# Fitting a minibinder to a LuxR-type protein

The target is an HTH luxR-type domain-containing protein from Citrobacter. Its binding site is a largely helical surface bordered by loops, and the binder is a 70-residue miniprotein.

Target sequence: MHIFSYDQYFITGLQQILFFTGLDNSPDIVVFDPGGGTVYITNRAECLRAGSSDTLTHFTQIRCYSLTRNAPLTDYFHVLDQIKLNKRIPLHTRSLSKRERVIIEYYLAGLGKRAIARTMLLSEGAVSNSQLRALRKMNMKNIPLFLQVMRNWCAFRAKYTCECNITFLS

Starting binder: MKTPEELYEEAKKNKLSLIAALGMVLNYGFDSPEETKAYLKFFLEKYREENGVDMSDEEIDELVDELAKN

Co-folded model of the target and the binder:
Amino acid sequence: MHIFSYDQYFITGLQQILFFTGLDNSPDIVVFDPGGGTVYITNRAECLRAGSSDTLTHFTQIRCYSLTRNAPLTDYFHVLDQIKLNKRIPLHTRSLSKRERVIIEYYLAGLGKRAIARTMLLSEGAVSNSQLRALRKMNMKNIPLFLQVMRNWCAFRAKYTCECNITFLS
Amino acid sequence: MKTPEELYEEAKKNKLSLIAALGMVLNYGFDSPEETKAYLKFFLEKYREENGVDMSDEEIDELVDELAKN
């Protein structure tokens, strides 16, 4: 299994939960803990399915279970059982509109709300409304949190891809 | 060496999730599985008490035994 997190305590605890459920040796389990209070649990096939997609597309289109880090252990056991039983993994986001995606892409490019509004010829209120809808669709609290999650998601995905390529080159 | 209460208060001060708090115990470096189990049990009992979790004593004991295995 692959657990991507900057929280060593979380890694250690989750490894023992995976050992308890008999999934500790499964090469197919992939966990992303990007630090936004939500943990994403999926499998190898879903991680690789959109391998050349940009980070935002990968994040919004990947099928994964999402859990709050503080979720009851029974929720974690349930998700792991669904993956063990090879159940169909859900989408964790709703689709962004064209406007919502462009606004989110501008935030990822480092623009602030005022600059986005100016560039798109929209009021700041219209940008705020679109970003609120986009954040809800992605289950994100605010833009700073989303940007943190995207940075970590990008890094974790790159690390996972590198590990897979090393395995295939042997 | 910190007591179970002291270690639990440290986990709370740092706002660790339950999984991370259990990982803190597992990483603490106890000399025996019995000590590890005692600290895990204390953490799960306190967590149950503070969060109103519906876990029986038997379920806690089973989980503690499994988490302390390698």
């Amino acid at each position: 299994m692959h657990i991507f997190s900057y929280d060593q305590y979380f890694i250690t605890g989750l490894q023992q939960i995976l050992f308890f459920t008999g999934l500790d040796n499964s090469p197919d389990i992939v966990v992303f803990d990007p630090g936004g209070g939500t943990v994403y649990i999926t499998n190898r096939a879903e991680c690789l399915r959109a391998g050349s997609s940009d980070t935002l597309t990968h994040f919004t289109q990947i099928r994964c279970y999402s859990l709050t880090r503080n979720a009851p252990l029974t929720d974690y056991f349930h998700v792991l059982d669904q993956i063990k039983l090879n159940k169909r993994i859900p989408l964790h986001t709703r689709s962004l509109s064209k406007r919502e995606r462009v606004i989110i892409e501008y935030y990822l490019a480092g623009l602030g709300k005022r600059a986005i509004a100016r560039t798109m010829l929209l009021s700041e209120g219209a940008v705020s409304n679109s970003q609120l809808r986009a954040l809800r669709k992605m289950n994100m609290k605010n833009i700073p949190l989303f940007l943190q999650v995207m940075r970590n998601w990008c890094a974790f995905r790159a690390k996972y891809t590198c590990e897979c390529n090393i395995t295939f080159l042997s | 060496m910190k007591t179970p209460e002291e270690l639990y208060e440290e986990a709370k001060k740092n706002k660790l999730s339950l999984i991370a708090a259990l990982g803190m115990v597992l990483n603490y470096g106890f000399d025996s599985p019995e000590e590890t189990k005692a600290y895990l049990k204390f953490f799960l009992e306190k967590y149950r008490e503070e969060n109103g979790v519906d876990m029986s004593d038997e379920e806690i004991d089973e989980l503690v035994d499994e988490l302390a295995k390698n």

The site spans two stretches of the target, D7 to F20 and R69 to F77. All structures and binding effects here are computed predictions, not experimental findings. Each variant is built on and compared with the current lead, the best design so far. Edited positions always belong to the binder.

## Helix 2 and its surroundings

How do L to W at position 18 and G to Q at position 23 affect affinity? L18 rests against target L73, while G23 grazes target Y9, T12 and G13.

Result: Predicted affinity falls sharply, and no reliable bound structure emerges. Either larger side chain may crowd helix 2 away from the target.

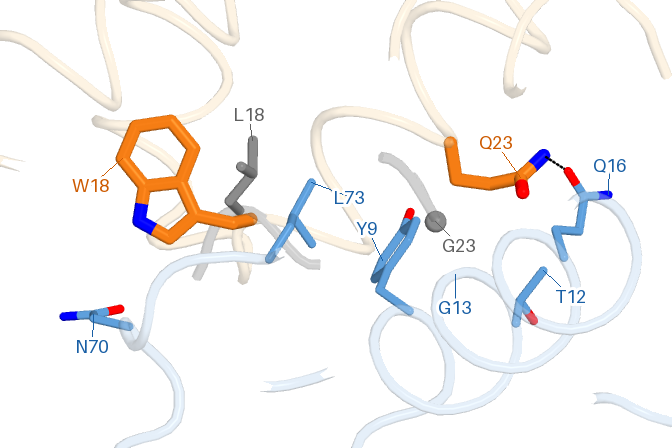
Edits L to W at 18 and G to Q at 23, with old side chains gray, new ones orange, and target residues including Y9, G13 and L73 blue. In every panel, a dashed line is a polar contact in that particular model; the description keeps to bonds found in a majority of the models.

Do L to K at position 26 and N to F at position 27 help or hurt? L26 touches target T12 and Q16; N27 touches target Y9 and hydrogen-bonds to T12.

Result: They hurt predicted binding badly, leaving the binder's placement uncertain. Burying a charge or replacing a hydrogen-bonding group with a bulky ring could be responsible.

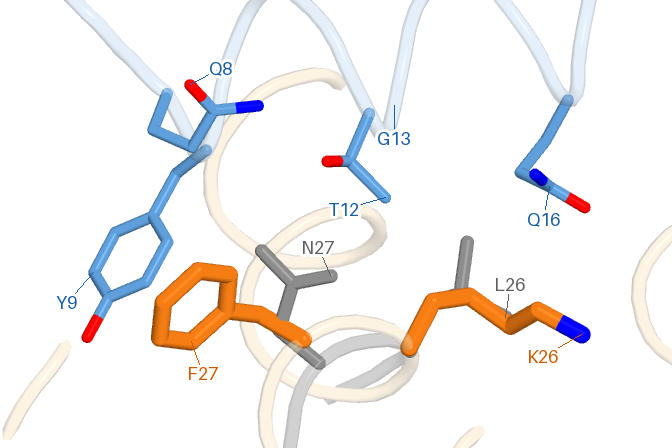
Edits L to K at 26 and N to F at 27, beside target Y9, T12 and Q16.

Do A to S at position 20 and V to E at position 53 cost any binding? A20 sits against target Y9 and F10, while loop residue V53 has no lasting contact.

Result: No, predicted binding improves, and this becomes the current lead. S20 keeps target Y9 and hydrogen-bonds to D7. E53 meets target P72 and hydrogen-bonds to the L73 backbone, while binder L63 gains target F77. Both edits supply polar partners for the site's edge, so either may contribute.

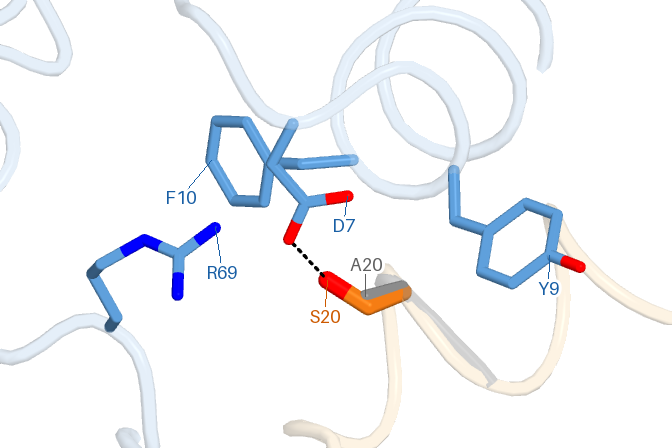
Edit A to S at 20, among target D7, Y9, F10 and R69.

## Around the rim

Could Y to F at position 47 and N to D at position 51 boost binding? Both lie in helix 3, where Y47 brushes target N70 and N51 has no regular partner.

Result: No, predicted binding stays level, and the lead stands. Neither new residue holds a target contact, which probably explains the indifference.

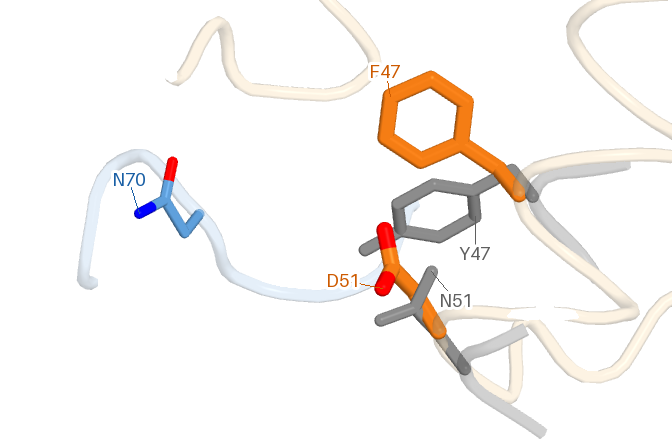
Edits Y to F at 47 and N to D at 51, with target N70.

Are four edits tolerated together: G to Q at position 23, M to I at 24, E to M at 53 and E to Y at 62? G23 lies close to target Y9, T12 and G13, and M24 touches Y9. E53 engages target P72 and L73, and E62 skims F20.

Result: No, much of the predicted affinity is lost, with no dependable docking. Glutamine at 23 features in a second setback, suggesting limited room there, though methionine also cannot make E53's hydrogen bond.

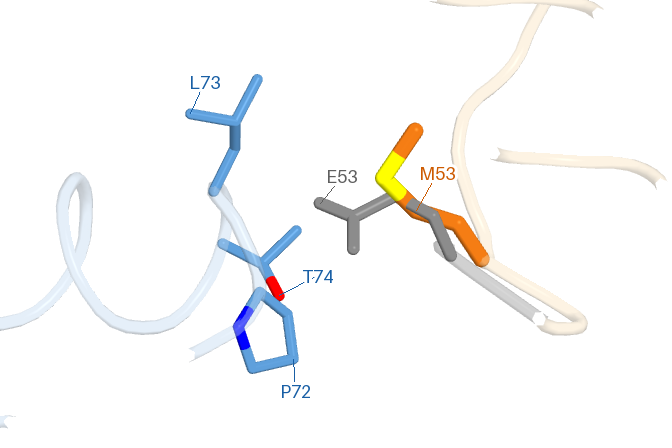
Edit E to M at 53, overlaid on the earlier design's pose beside target P72, L73 and T74.

Would N to K at position 14 and F to L at position 30 be a step backward? Neither original residue consistently reaches the target.

Result: No, the prediction is more like standing still, and neither edit is kept. The replacements also stay off the interface, and binder L63 loses target F77 without evident cost.

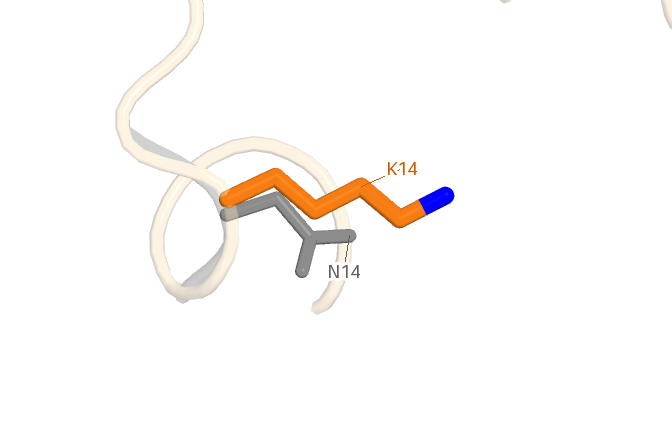
Edit N to K at 14, with no target residue near enough to draw.

What do F to Y at position 42 and Y to F at position 47 do to affinity? F42 has no stable target contact, and Y47 only grazes target N70.

Result: There is no discernible predicted effect, so the lead stays. Neither new ring engages the target, so these hydroxyl changes probably matter little here.

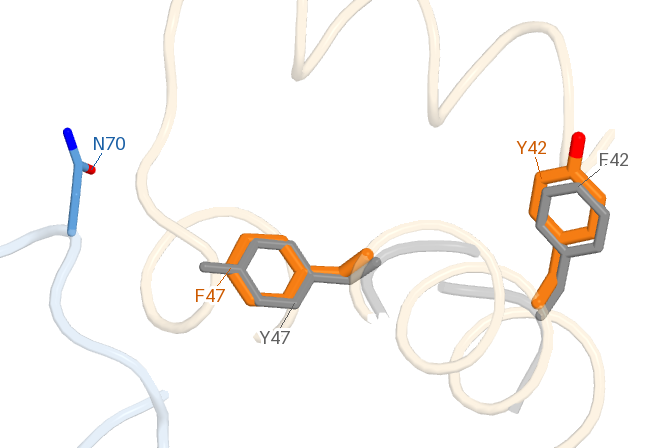
Edits F to Y at 42 and Y to F at 47, with target N70.

Do S to E at position 20 and E to W at position 66 help or hurt? S20 hydrogen-bonds to target D7 and touches Y9; E66 leans on target F20.

Result: They hurt predicted binding greatly. E20 contacts target Y9 and F10 and forms a salt bridge with R69, but also presses against the negatively charged D7. W66 covers target F19 and F20, and binder L63 loses target F77. Charge repulsion may outweigh the added contacts, although the tryptophan could share the blame.

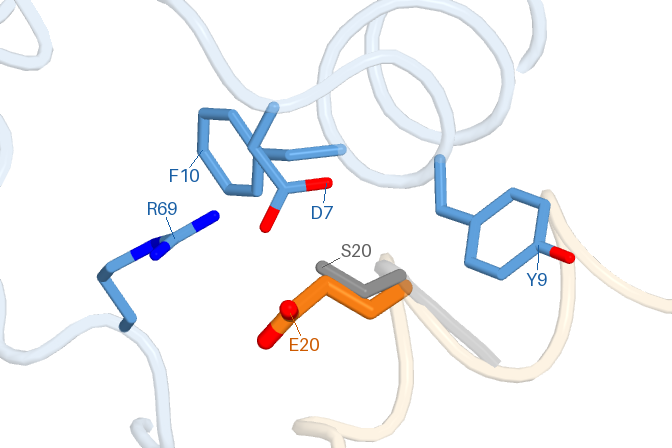
Edit S to E at 20, among target D7, Y9, F10 and R69.

## The hydrophobic pocket and its flanks

Do E to K at position 9 and I to F at position 19 cost any binding? E9 is off the interface, whereas I19 fills a pocket lined by target F10, G13, L14, I17, L73 and Y76.

Result: Yes, predicted binding drops steeply, without a credible complex. Phenylalanine is suitably hydrophobic, but its rigid ring may be too large for the pocket.

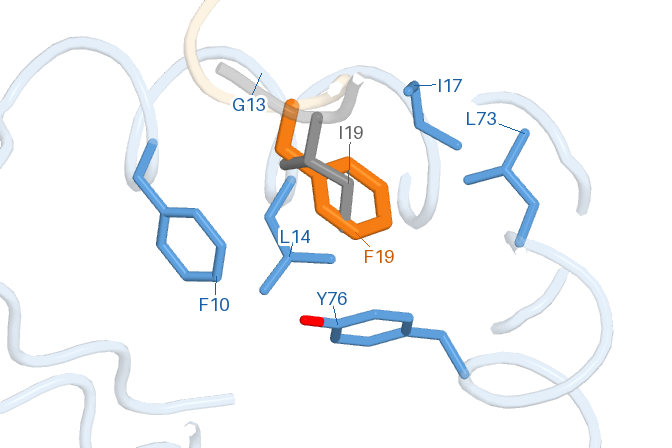
Edit I to F at 19, with target F10, G13, L14, I17, L73 and Y76.

Could I to F at position 19 boost binding alongside E to V at position 53? I19 occupies the pocket, and E53 contacts target P72 and the L73 backbone.

Result: No, predicted binding is far weaker, and the placement is again unresolved. The ring is the common suspect, though valine also gives up E53's hydrogen bond.

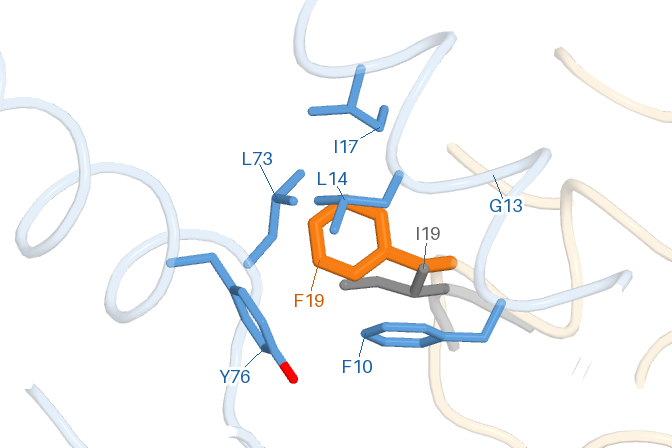
Edit I to F at 19, surrounded by target residues including F10, L14 and Y76.

Does the binder tolerate E to Q at position 9, N to S at 27, F to L at 30 and F to Y at 42? Only N27 has steady contacts, touching target Y9 and hydrogen-bonding to T12.

Result: Yes, predicted affinity even improves, and all four edits enter the current lead. S27 keeps target Y9 but releases T12, and binder E53 loses its hydrogen bond. The other three edited residues remain off the interface. The contacts do not explain this gain.

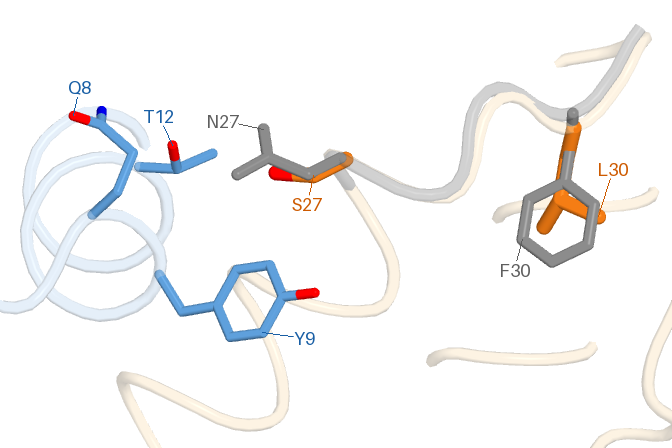
Edits N to S at 27 and F to L at 30, with target Q8, Y9 and T12.

Would I to F at position 19, Y to F at 47, E to L at 66 and N to Q at 70 be a step backward? I19 sits in the pocket, and Y47 skims target N70, A71 and P72. Binder E66 and N70 touch target F20 and F19, respectively.

Result: Yes, modelled binding worsens greatly, with no trustworthy arrangement. Phenylalanine at 19 has now fared poorly with three different sets of companions, strengthening the case for overcrowding.

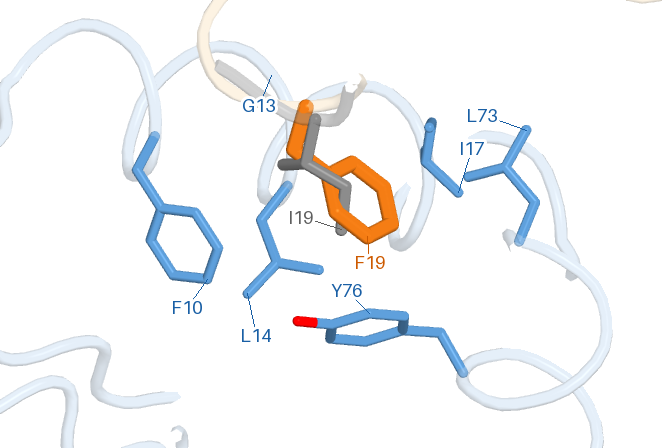
Edit I to F at 19, facing target residues including G13, I17 and L73.

How does affinity respond to L to K at position 18, I to Q at 19, L to M at 63 and N to Q at 70? L18 touches target L73 beside the pocket that holds I19. Binder L63 and N70 meet target F20 and F19, respectively.

Result: Predicted affinity decreases sharply, and the binder cannot be placed reliably. Charged or polar groups at 18 and 19 would probably shed water without finding partners on this oily surface, though no edit is isolated.

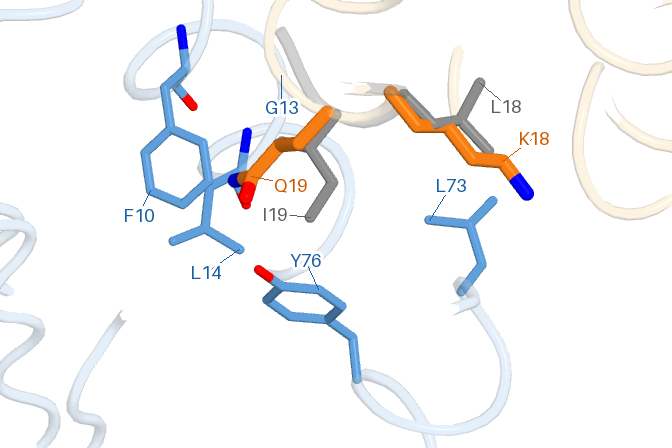
Edits L to K at 18 and I to Q at 19, overlaid on the earlier design's pose near target F10, L73 and Y76.

## Along helices 2 and 4

Do S to E at position 17, S to Q at 20, L to Y at 63 and N to W at 70 help or hurt? S17 touches target R69 and N70, and S20 engages target D7 and Y9. Binder L63 rests on target F20, and binder N70 on target F19.

Result: Neither, according to the prediction, so the lead is unchanged. E17 adds a salt bridge to target R69, while Q20 hydrogen-bonds to target D7 and touches F10. Y63 spans target F20, L73 and F77, but W70 only brushes target Q16. Binder I19 trades target L73 for I17, and binder K69 gains a backbone hydrogen bond to target Q16. Extra contacts need not add strength. Glutamine's apparent fit also suggests that glutamate's difficulty at 20 is charge more than size.

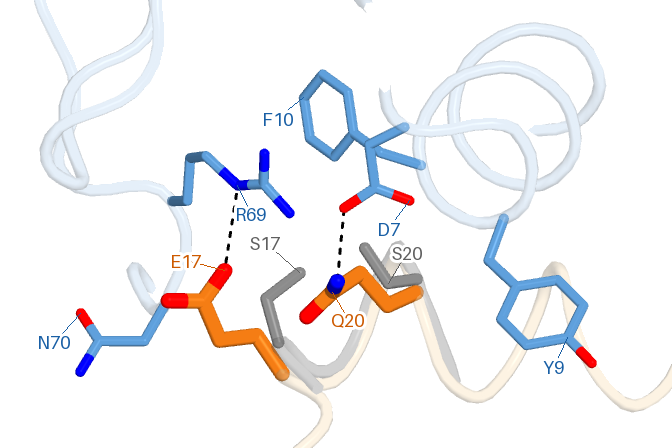
Edits S to E at 17 and S to Q at 20, near target D7, F10, R69 and N70.

Do I to V at position 19 and G to H at position 23 cost any binding? I19 fills the pocket, and G23 lightly meets target Y9, T12 and G13.

Result: Yes, the predicted loss is large, with no convincing bound structure. Like glutamine, histidine may wedge the helices apart where glycine lets them approach, but this variant cannot separate the two edits.

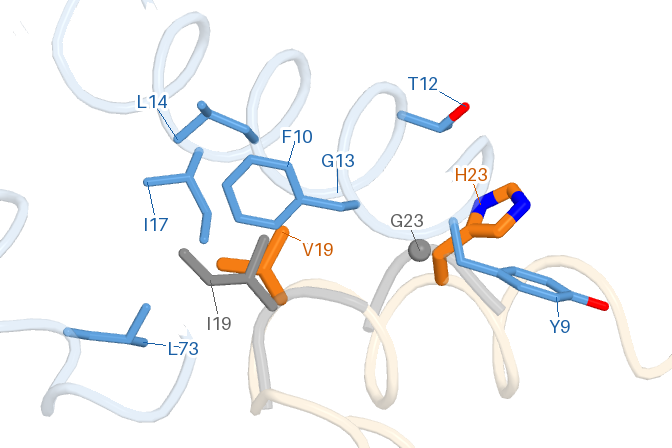
Edits I to V at 19 and G to H at 23, near target Y9, F10, T12 and G13.

Could I to V at position 19 and L to V at position 63 boost binding? I19 contacts target F10, G13, L14, L73 and Y76, while L63 touches target F20.

Result: Yes, predicted binding improves, and both edits are kept. V19 stays in the pocket, exchanging target L73 for I17, and V63 reaches target F20 and F77. Binder L22 now touches target L73, while binder L18 and Y47 gain hydrogen bonds to target N70. The smaller side chains may together let the binder settle closer. This also points to histidine as the previous variant's likely problem.

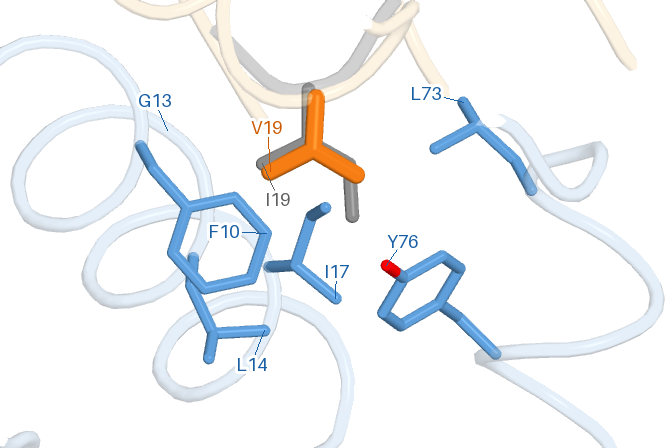
Edit I to V at 19, with target F10, G13, L14, I17, L73 and Y76.

## What this target wants

That last variant is the best overall, with a confidently modelled interface and far better predicted binding than the start. It carries Q9, V19, S20, S27, L30, Y42, E53 and V63.

Final binder: MKTPEELYQEAKKNKLSLVSALGMVLSYGLDSPEETKAYLKYFLEKYREENGEDMSDEEIDEVVDELAKN

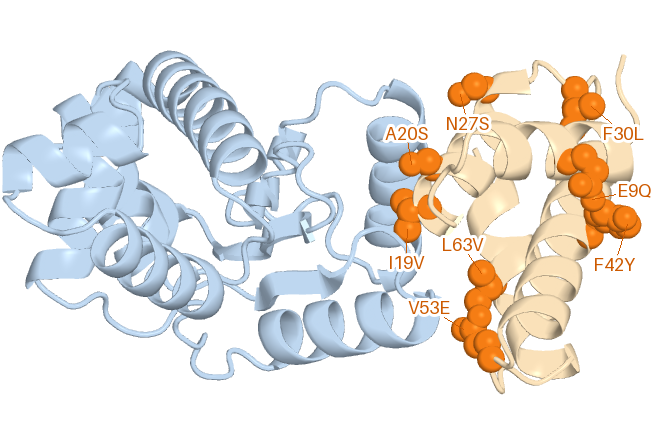
The final complex, with the target pale blue, the binder pale orange and side chains that differ from the start as orange spheres.

The predictions favor a close fit along binder helix 2: a compact, branched hydrophobic residue at 19, glycine at 23, and leucines at 18 and 22 against target L73. Position 20 suits a neutral hydrogen-bond donor for target D7, while binder L16, M24 and S27 surround target Y9.

At the edges, the favored design places Y47 and E53 against target P72, with Y47 also bonding to the target's N70 backbone. A small hydrophobic residue at 63 meets target F20 and F77, and binder L67 holds target Q16 and I17.

Although the edits come in groups, the predictions argue against an aromatic ring at 19, bulk at 23, polar replacements at 18 and 19, negative charge at 20, and lysine at 26 paired with phenylalanine at 27.